# Substitutions in a minibinder against RecX

The target is the regulatory protein RecX from Fusibacter.

Target sequence: MDMNKEEEKWLNYALYLLSFRMRTEHELIEKFNSKQVEETVQQLVLSFLKSQKLVDDQFYAESYIESHASKYGAYRMKQTLARKGVSKAHIESAFEALEASIDPYEDAKVILKKKMDGMSIDFEKLKEDYVYKRKIQQKLSQFLAYRGFSLDVIKSVLSELLAQEFFNEE

Starting binder: EDEEEEGEEDSGSVAKQAIRLLENQIKRHIKRKGTDLSPEVEAAIERIHDRLVKRGGKLSAKEIAELLAEALNLLNQ

Modelled complex:
């Protein structure tokens, strides 16, 4: 029927690890491998944990995105989730499930406004010097790209904020 | 972010780990959303918690994990 003593030992170990924080299946496999747990034992324990949703990579991805979307764009979050071993399918499903809850345009706008506040931007020169405007656009684009925002979001936010900063000029 | 991976041999029974996990998740839920659970859901979770505390030593690791999963499912509705 159920688990033998060794399988119970490693279920106990997994529950111990999970008591600290949510973990992906890959993260648990890495911990089991570091303890040299036999592969069939690992698979039985992991299969059970997944059947009970005590390990759930889709839910992990959704939770990760919810807590990080205000700081990072989708590209960077997808890279981090992939490194944690979450499948491409689960990552895509998680973003789809949160589509209505997350606004990368507004998140990028908030972040970019803070970045611009810390720069010495000559707003008169922005209006009149195309080369200067392009240089500022490049710097801000690179800043958002590093945080993983999509090109479409970057272009939209820059277009709005560089047109709009004339209203926020002091 | 993987502090305290060690000391697992000090961790005690499966029931103890399940109780710790459930209590931490309840605390995290309250911090995130306040106390938004219905009285029926709170009572159901409390019954599971009480069963783990009082009878966990009589349950298999599988049964303990199933009770834990039931409580977490109620909590995360």
């Amino acid at each position: 029927m159920d688990m033998n003593k060794e399988e119970e030992k490693w279920l106990n170990y997994a529950l111990y690890l999970l008591s600290f924080r949510m973990r992906t299946e890959h993260e648990l496999i890495e911990k089991f491998n570091s303890k040299q747990v036999e592969e069939t034992v690992q698979q039985l324990v992991l299969s059970f944990l997944k059947s009970q949703k005590l390990v759930d990579d889709q839910f992990y991805a959704e939770s990760y995105i919810e807590s990080h979307a205000s700081k990072y764009g989708a590209y960077r979050m997808k890279q981090t989730l992939a490194r944690k071993g979450v499948s491409k399918a689960h990552i895509e499903s998680a973003f789809e499930a949160l589509e209505a809850s997350i606004d990368p345009y507004e998140d990028a706008k908030v972040i970019l406004k803070k970045k611009m506040d810390g720069m010495s931007i000559d707003f008169e020169k922005l209006k009149e010097d195309y080369v200067y405007k392009r240089k500022i656009q490049q710097k801000l684009s690179q800043f958002l790209a590093y945080r993983g925002f999509s090109l479409d979001v970057i272009k939209s936010v820059l277009s709005e904020l560089l047109a709009q900063e004339f209203f926020n000029e002091e | 972010e993987d502090e305290e991976e060690e000391g697992e041999e000090d961790s005690g029974s499966v029931a103890k780990q399940a109780i710790r996990l459930l209590e931490n998740q309840i605390k995290r839920h309250i911090k995130r959303k306040g106390t938004d659970l219905s009285p029926e859901v709170e009572a159901a979770i409390e019954r599971i918690h009480d069963r783990l505390v009082k009878r966990g030593g009589k349950l298999s690791a599988k049964e303990i994990a199933e009770l834990l999963a039931e409580a977490l499912n109620l909590l995360n509705q």

All structures and changes in binding described here are predicted, not measured.

## Leu21Arg and Lys62Gly

Q: Is a gain, a loss or no change predicted from Leu21Arg with Lys62Gly?

A: A large loss, so the starting binder remains the template. Its Leu21, in helix 1, rests against target Leu18 and Ser19, and its Lys62, in helix 3, against target Phe48. The candidate has no reliable docked structure. Charge beside a hydrophobic patch or glycine in a helix could be responsible.

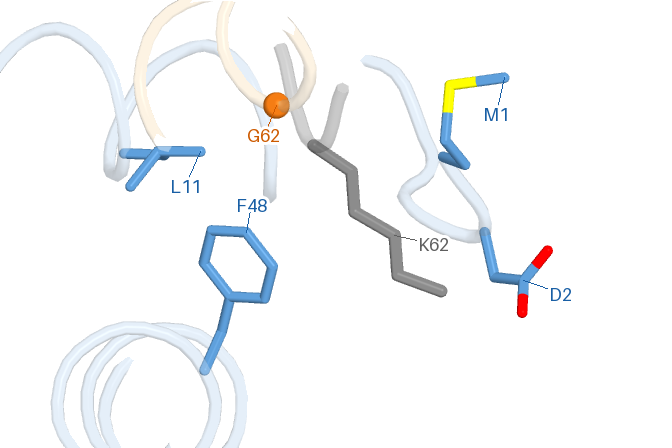
Lys62Gly near target Met1, Leu11 and Phe48, with the old side chain gray, the new orange and target residues blue. Here and below, any dashes link polar atoms that lie close in one sampled model; some don't hold up in repeat predictions, and the text doesn't count them.

## Ser11Pro and Ala61Gln

Q: Should Ser11Pro with Ala61Gln bind worse than the template?

A: Yes, far worse by prediction. Binder Ser11 grazes target Asn12 and binder Ala61 meets target Glu8, but the candidate cannot be placed with confidence. Proline may disturb helix 1, or glutamine may crowd helix 3.

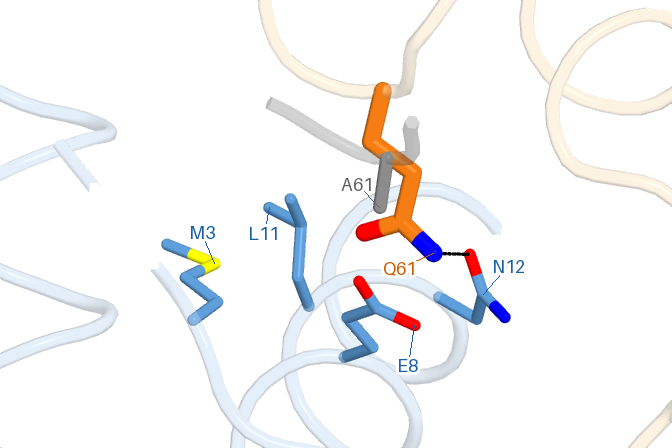
Ala61Gln near target Glu8, Leu11 and Asn12.

## Ser13Gln and Gln17Ile

Q: Would Ser13Gln with Gln17Ile bind more weakly or more strongly?

A: More weakly, the prediction says. In helix 1, Gln13 loses serine's faint touch on target Asn12, while Ile17 meets target Leu15 and Tyr16 as glutamine does. Binder Arg20 even gains a hydrogen bond to target Ser19, so the contacts leave the loss unexplained.

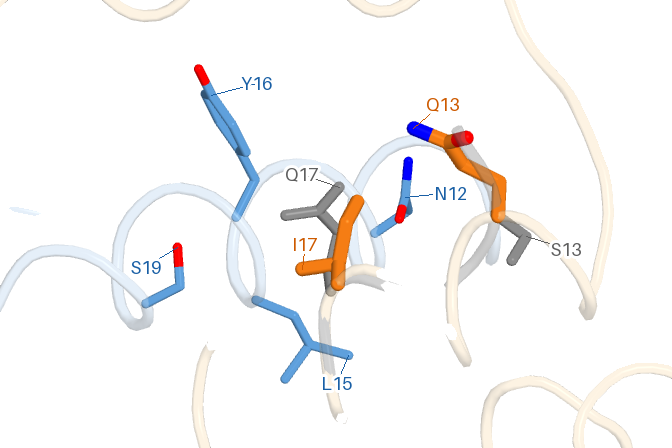
Gln17Ile and Ser13Gln near target Asn12, Leu15 and Tyr16.

## Glu8Phe and Ala69Thr

Q: Is binding predicted to be better or worse after Glu8Phe and Ala69Thr?

A: Neither, so the template stays. In the binder's opening loop, Phe8 gives up a salt bridge to target Lys35 but adds contact with target Asn12. In helix 3, Thr69 hydrogen-bonds to target Gln52 but leaves target Leu54. These trades may cancel.

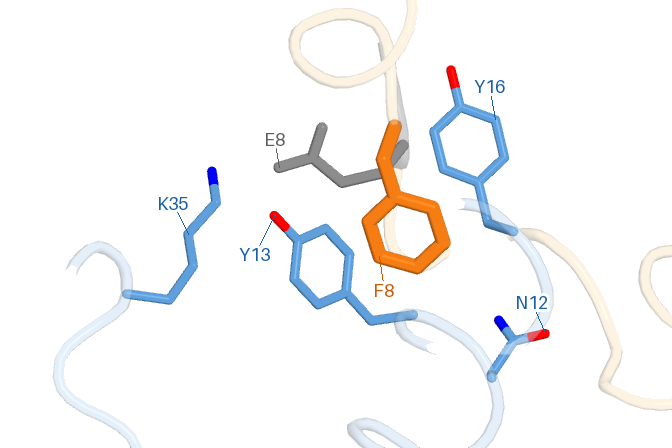
Glu8Phe near target Asn12, Tyr13, Tyr16 and Lys35.

## Gln17Ser

Q: Gain, loss or no change from Gln17Ser?

A: A predicted gain, and this candidate becomes the template. Binder Gln17 lies against target Leu15 and Tyr16, whereas serine only brushes them and target Ser19. Since less contact does better, a small side chain may let helix 1 settle more comfortably.

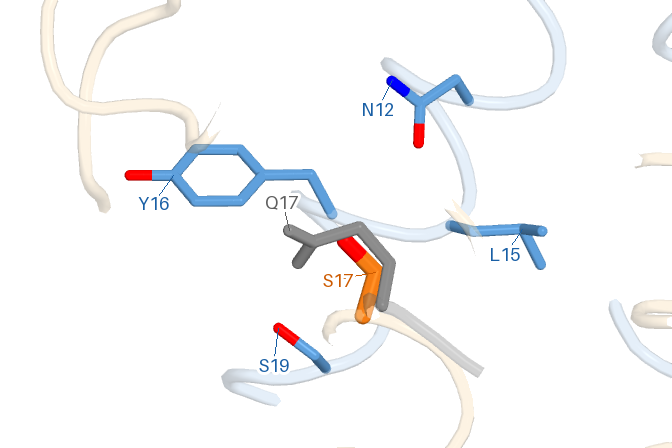
Gln17Ser near target Leu15, Tyr16 and Ser19.

## Glu9Leu and Glu66Ala

Q: Should Glu9Leu with Glu66Ala bind worse than the template?

A: Yes, it is predicted to. Loop residue Leu9 gains only a faint touch on target Tyr13. In helix 3, Ala66 loses glutamate's contact with target Phe48 and merely skims target Gln52. Uncovering that ring is a plausible cost, though the pairing prevents firm blame.

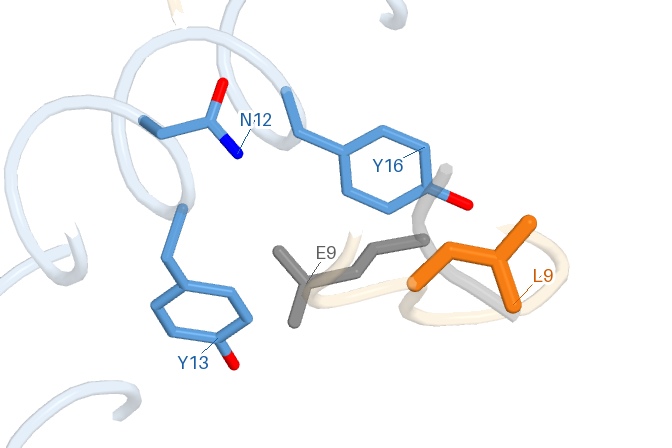
Glu9Leu near target Asn12, Tyr13 and Tyr16.

## Glu4Gly

Q: Would Glu4Gly bind more weakly or more strongly?

A: Probably neither; the predictions are roughly equal and the template stays. This binder loop position has no lasting target contact with either residue, so there seems little to lose.

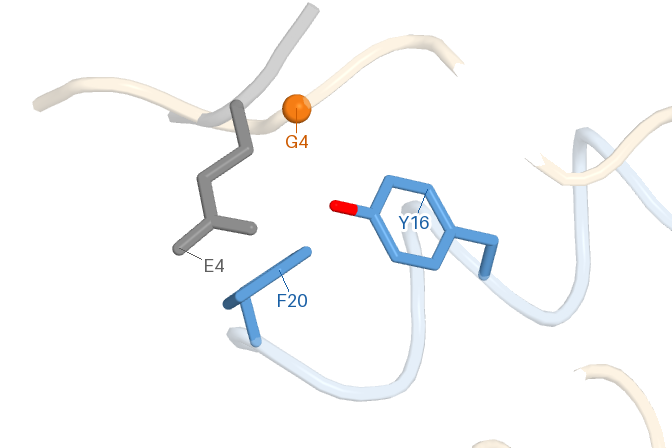
Glu4Gly with target Tyr16 and Phe20.

## Arg28Tyr and Ala69Gly

Q: Is binding expected to be better or worse after Arg28Tyr and Ala69Gly?

A: Better, and both substitutions enter the template. In helix 1, Arg28 hardly reaches target Met22 and Ser63, whereas tyrosine lies against target Phe59 and hydrogen-bonds to target Ser63 and Glu66. Gly69 loses alanine's contact with target Leu54, which binder Leu21 now reaches. Aromatic packing is an appealing explanation, but glycine may also make useful room.

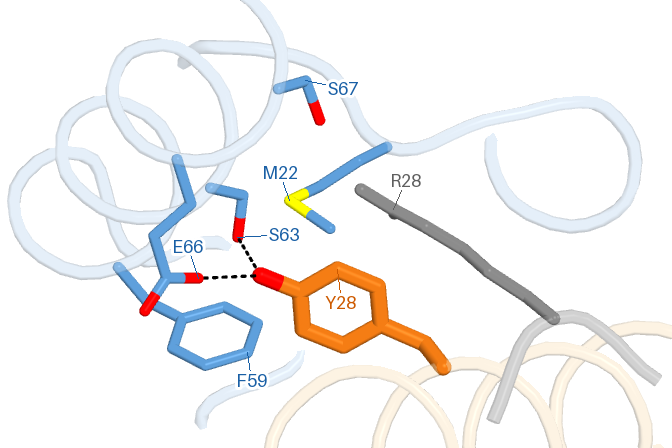
Arg28Tyr near target Met22, Phe59, Ser63 and Glu66.

## Glu9Ala

Q: Gain, loss or no change from Glu9Ala?

A: No predicted change, and the template stays. Binder Glu9 now leans on target Tyr13, while alanine just grazes target Asn12. That loop contact appears dispensable.

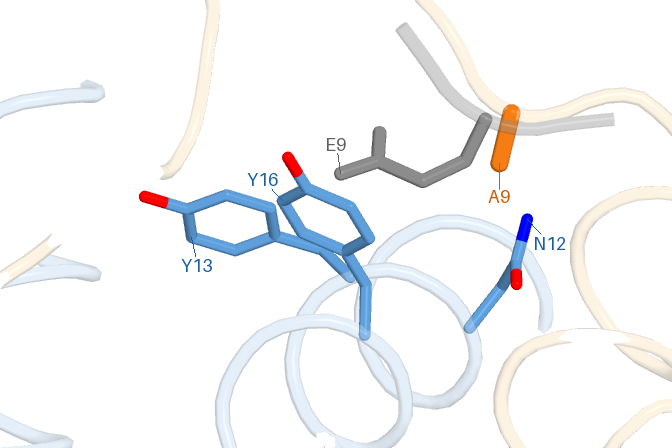
Glu9Ala near target Asn12 and Tyr13.

## Glu6Ile and Gly7Arg

Q: Should Glu6Ile with Gly7Arg bind worse than the template?

A: No, about the same by prediction, and neither is kept. The old loop residues skim target Tyr16, and the new ones make no persistent contact. Again the loop seems to contribute little.

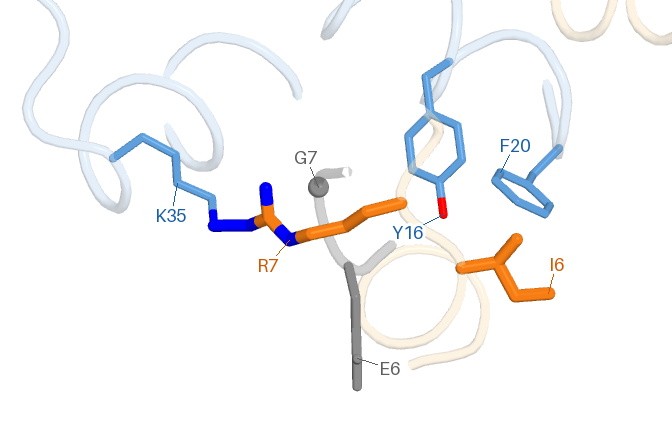
Glu6Ile and Gly7Arg with target Tyr16, Phe20 and Lys35, the old binder laid onto the new pose.

## Glu66Arg

Q: Would Glu66Arg bind more weakly or more strongly?

A: More weakly, by prediction. Binder Glu66 sits against target Phe48, but arginine only brushes that ring and target Gln52. Binder Leu72 also loses target Leu54. As with alanine here, reduced contact with Phe48 may be the cost.

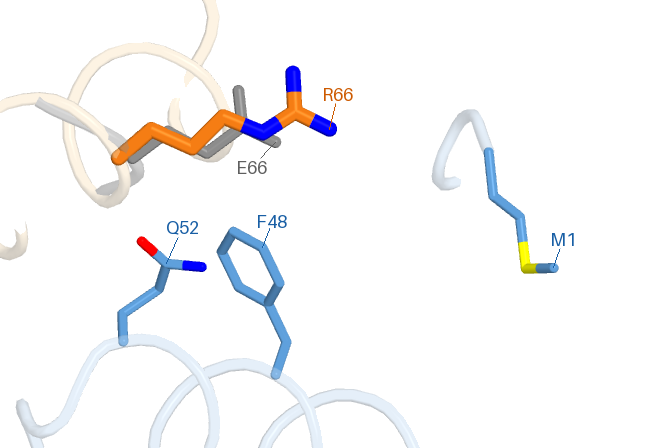
Glu66Arg near target Phe48 and Gln52.

## Arg32Leu and Asn76Gln

Q: Is binding predicted to be better or worse after Arg32Leu and Asn76Gln?

A: Better, and this becomes the template. In helix 1, Leu32 trades arginine's salt bridges with target Glu62 and Glu66 for packing against them and target Phe59. In helix 3, Asn76 has no steady partner, but the longer glutamine hydrogen-bonds to target Lys53, as binder Asn73 now does. Either substitution could drive the gain, which comes despite binder Tyr28 leaving target Ser63.

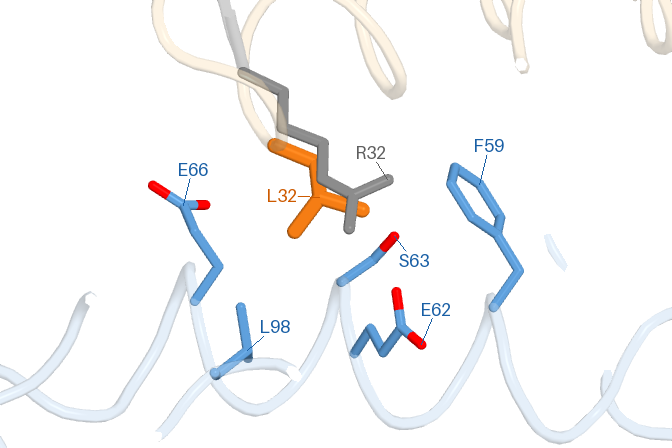
Arg32Leu near target Phe59, Glu62 and Glu66.

## Glu5Lys and Lys62Ile

Q: Gain, loss or no change from Glu5Lys with Lys62Ile?

A: No predicted change, so the template stays. Loop residue Lys5 loses glutamate's contact with target Tyr16. Binder Ile62 still meets target Met1 and Met3, but drops lysine's contact with target Phe48 and its hydrogen bond to the Met1 backbone. Neither original side chain appears essential.

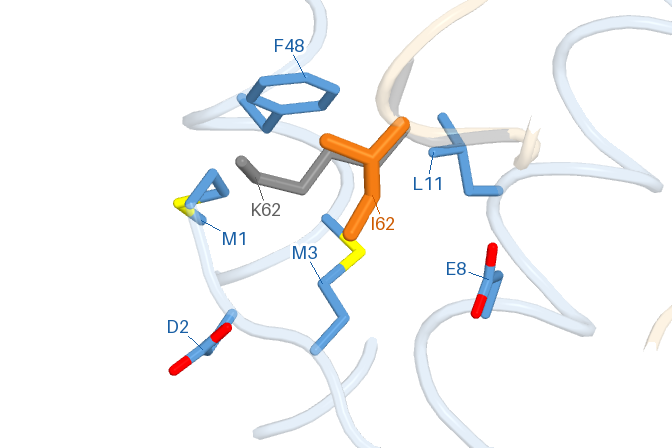
Lys62Ile near target Met1, Met3 and Phe48.

## Ala65Leu

Q: Should Ala65Leu bind worse than the template?

A: Yes, the predicted loss is large. In helix 3, Ala65 nestles against target Leu11 and Phe48. Leucine also reaches target Leu15 and Leu54, but binder Ala61 loses target Glu8 and Leu11, and binder Leu21 loses target Ser19. The extra bulk probably props the surfaces apart.

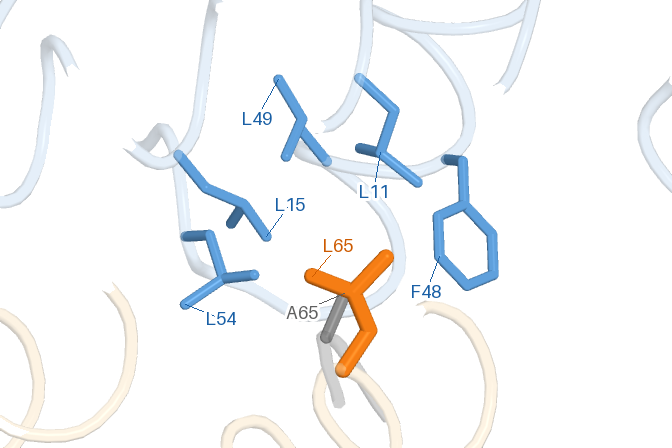
Ala65Leu among target Leu11, Leu15, Phe48 and Leu54.

## Leu32Phe and Lys62Arg

Q: Would Leu32Phe with Lys62Arg bind more weakly or more strongly?

A: More weakly, the prediction says. Binder Arg62 preserves lysine's contacts, while Phe32 leaves target Phe59 and Glu62 and lies against target Glu66 and Ser67. Binder His29 also loses target Phe59, although Tyr28 regains its hydrogen bonds. Poorer coverage of Phe59 is a likely cause, but it is not isolated.

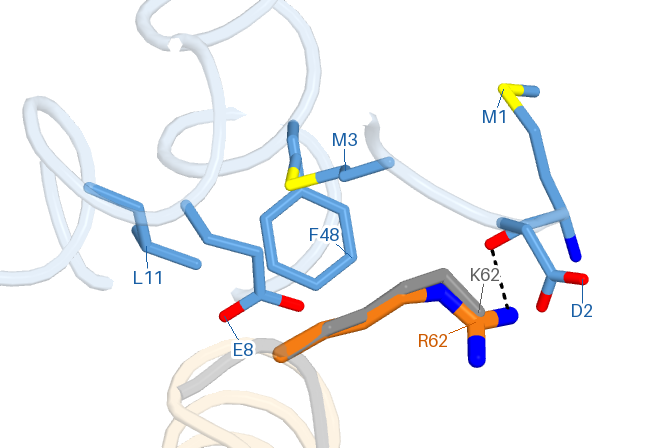
Lys62Arg near target Met1, Met3, Glu8 and Phe48.

## His29Val and Gly69Asn

Q: Is binding expected to be better or worse after His29Val and Gly69Asn?

A: Far worse. In helix 1, Val29 loses histidine's contact with target Phe59, and binder Leu32 comes off that ring too. Binder Asn69 adds a hydrogen bond to the backbone of target Gln52, which glycine only grazes. Exposing Phe59 may be the problem, though crowding by asparagine remains possible.

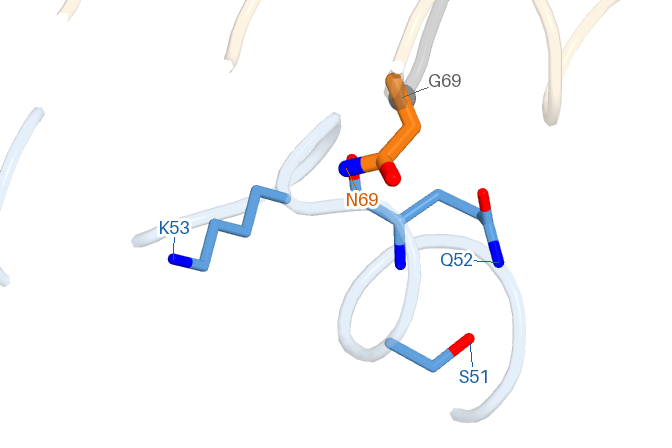
Gly69Asn near target Ser51, Gln52 and Lys53.

## Lys62Ala and Leu72Arg

Q: Gain, loss or no change from Lys62Ala with Leu72Arg?

A: No predicted change, and neither is kept. Binder Ala62 retains target Phe48 but loses target Met1 and Met3. In helix 3, Arg72 gives up leucine's contact with target Leu54, but reaches target Phe59 and forms a salt bridge with target Asp56. The gains may offset the lost packing.

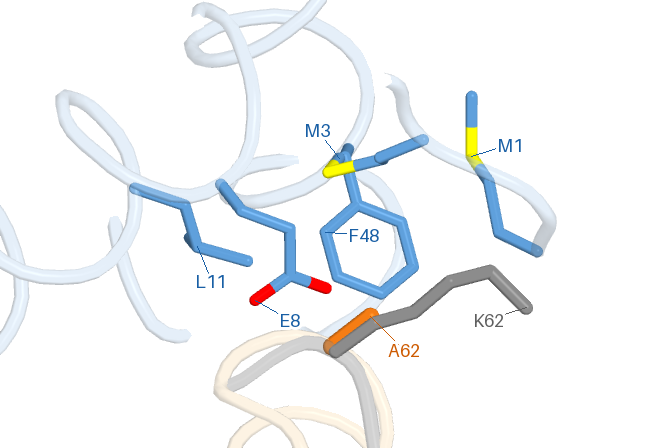
Lys62Ala near target Met1, Met3 and Phe48.

## The best design and what RecX favors

The best design carries Gln17Ser, Arg28Tyr, Arg32Leu, Ala69Gly and Asn76Gln. It has a confidently modelled interface and is predicted to bind far better than the starting binder.

Final binder: EDEEEEGEEDSGSVAKSAIRLLENQIKYHIKLKGTDLSPEVEAAIERIHDRLVKRGGKLSAKEIAELLGEALNLLQQ

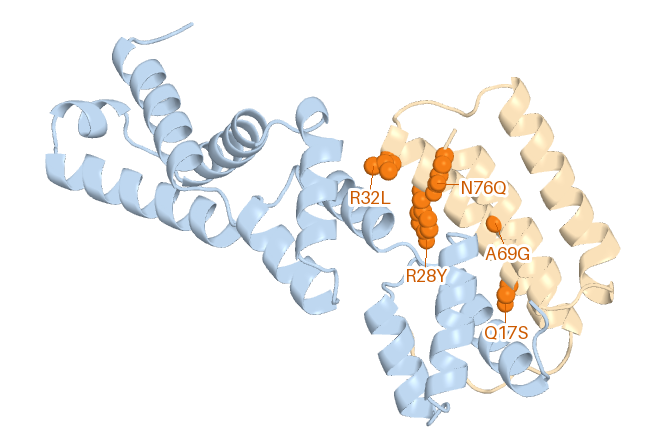
The final complex, with the target pale blue, the binder pale orange and side chains that differ from the start as orange spheres.

The predictions favor an interface carried by binder helices 1 and 3. In helix 1, they favor a small serine at 17, hydrophobic Leu21 against target Leu18 and Leu54, and Tyr28, His29 and Leu32 around target Phe59. In helix 3, they favor small residues at 61, 65 and 69, Glu66 against target Phe48, and polar Asn73 and Gln76 reaching target Lys53. Binder position 62 and the opening loop appear fairly tolerant.

The clearest things to avoid are leucine's bulk at binder position 65 and arginine at 66, each predicted to weaken binding on its own. Paired substitutions also caution against uncovering target Phe59, putting charge at binder position 21, and placing proline at the start of helix 1.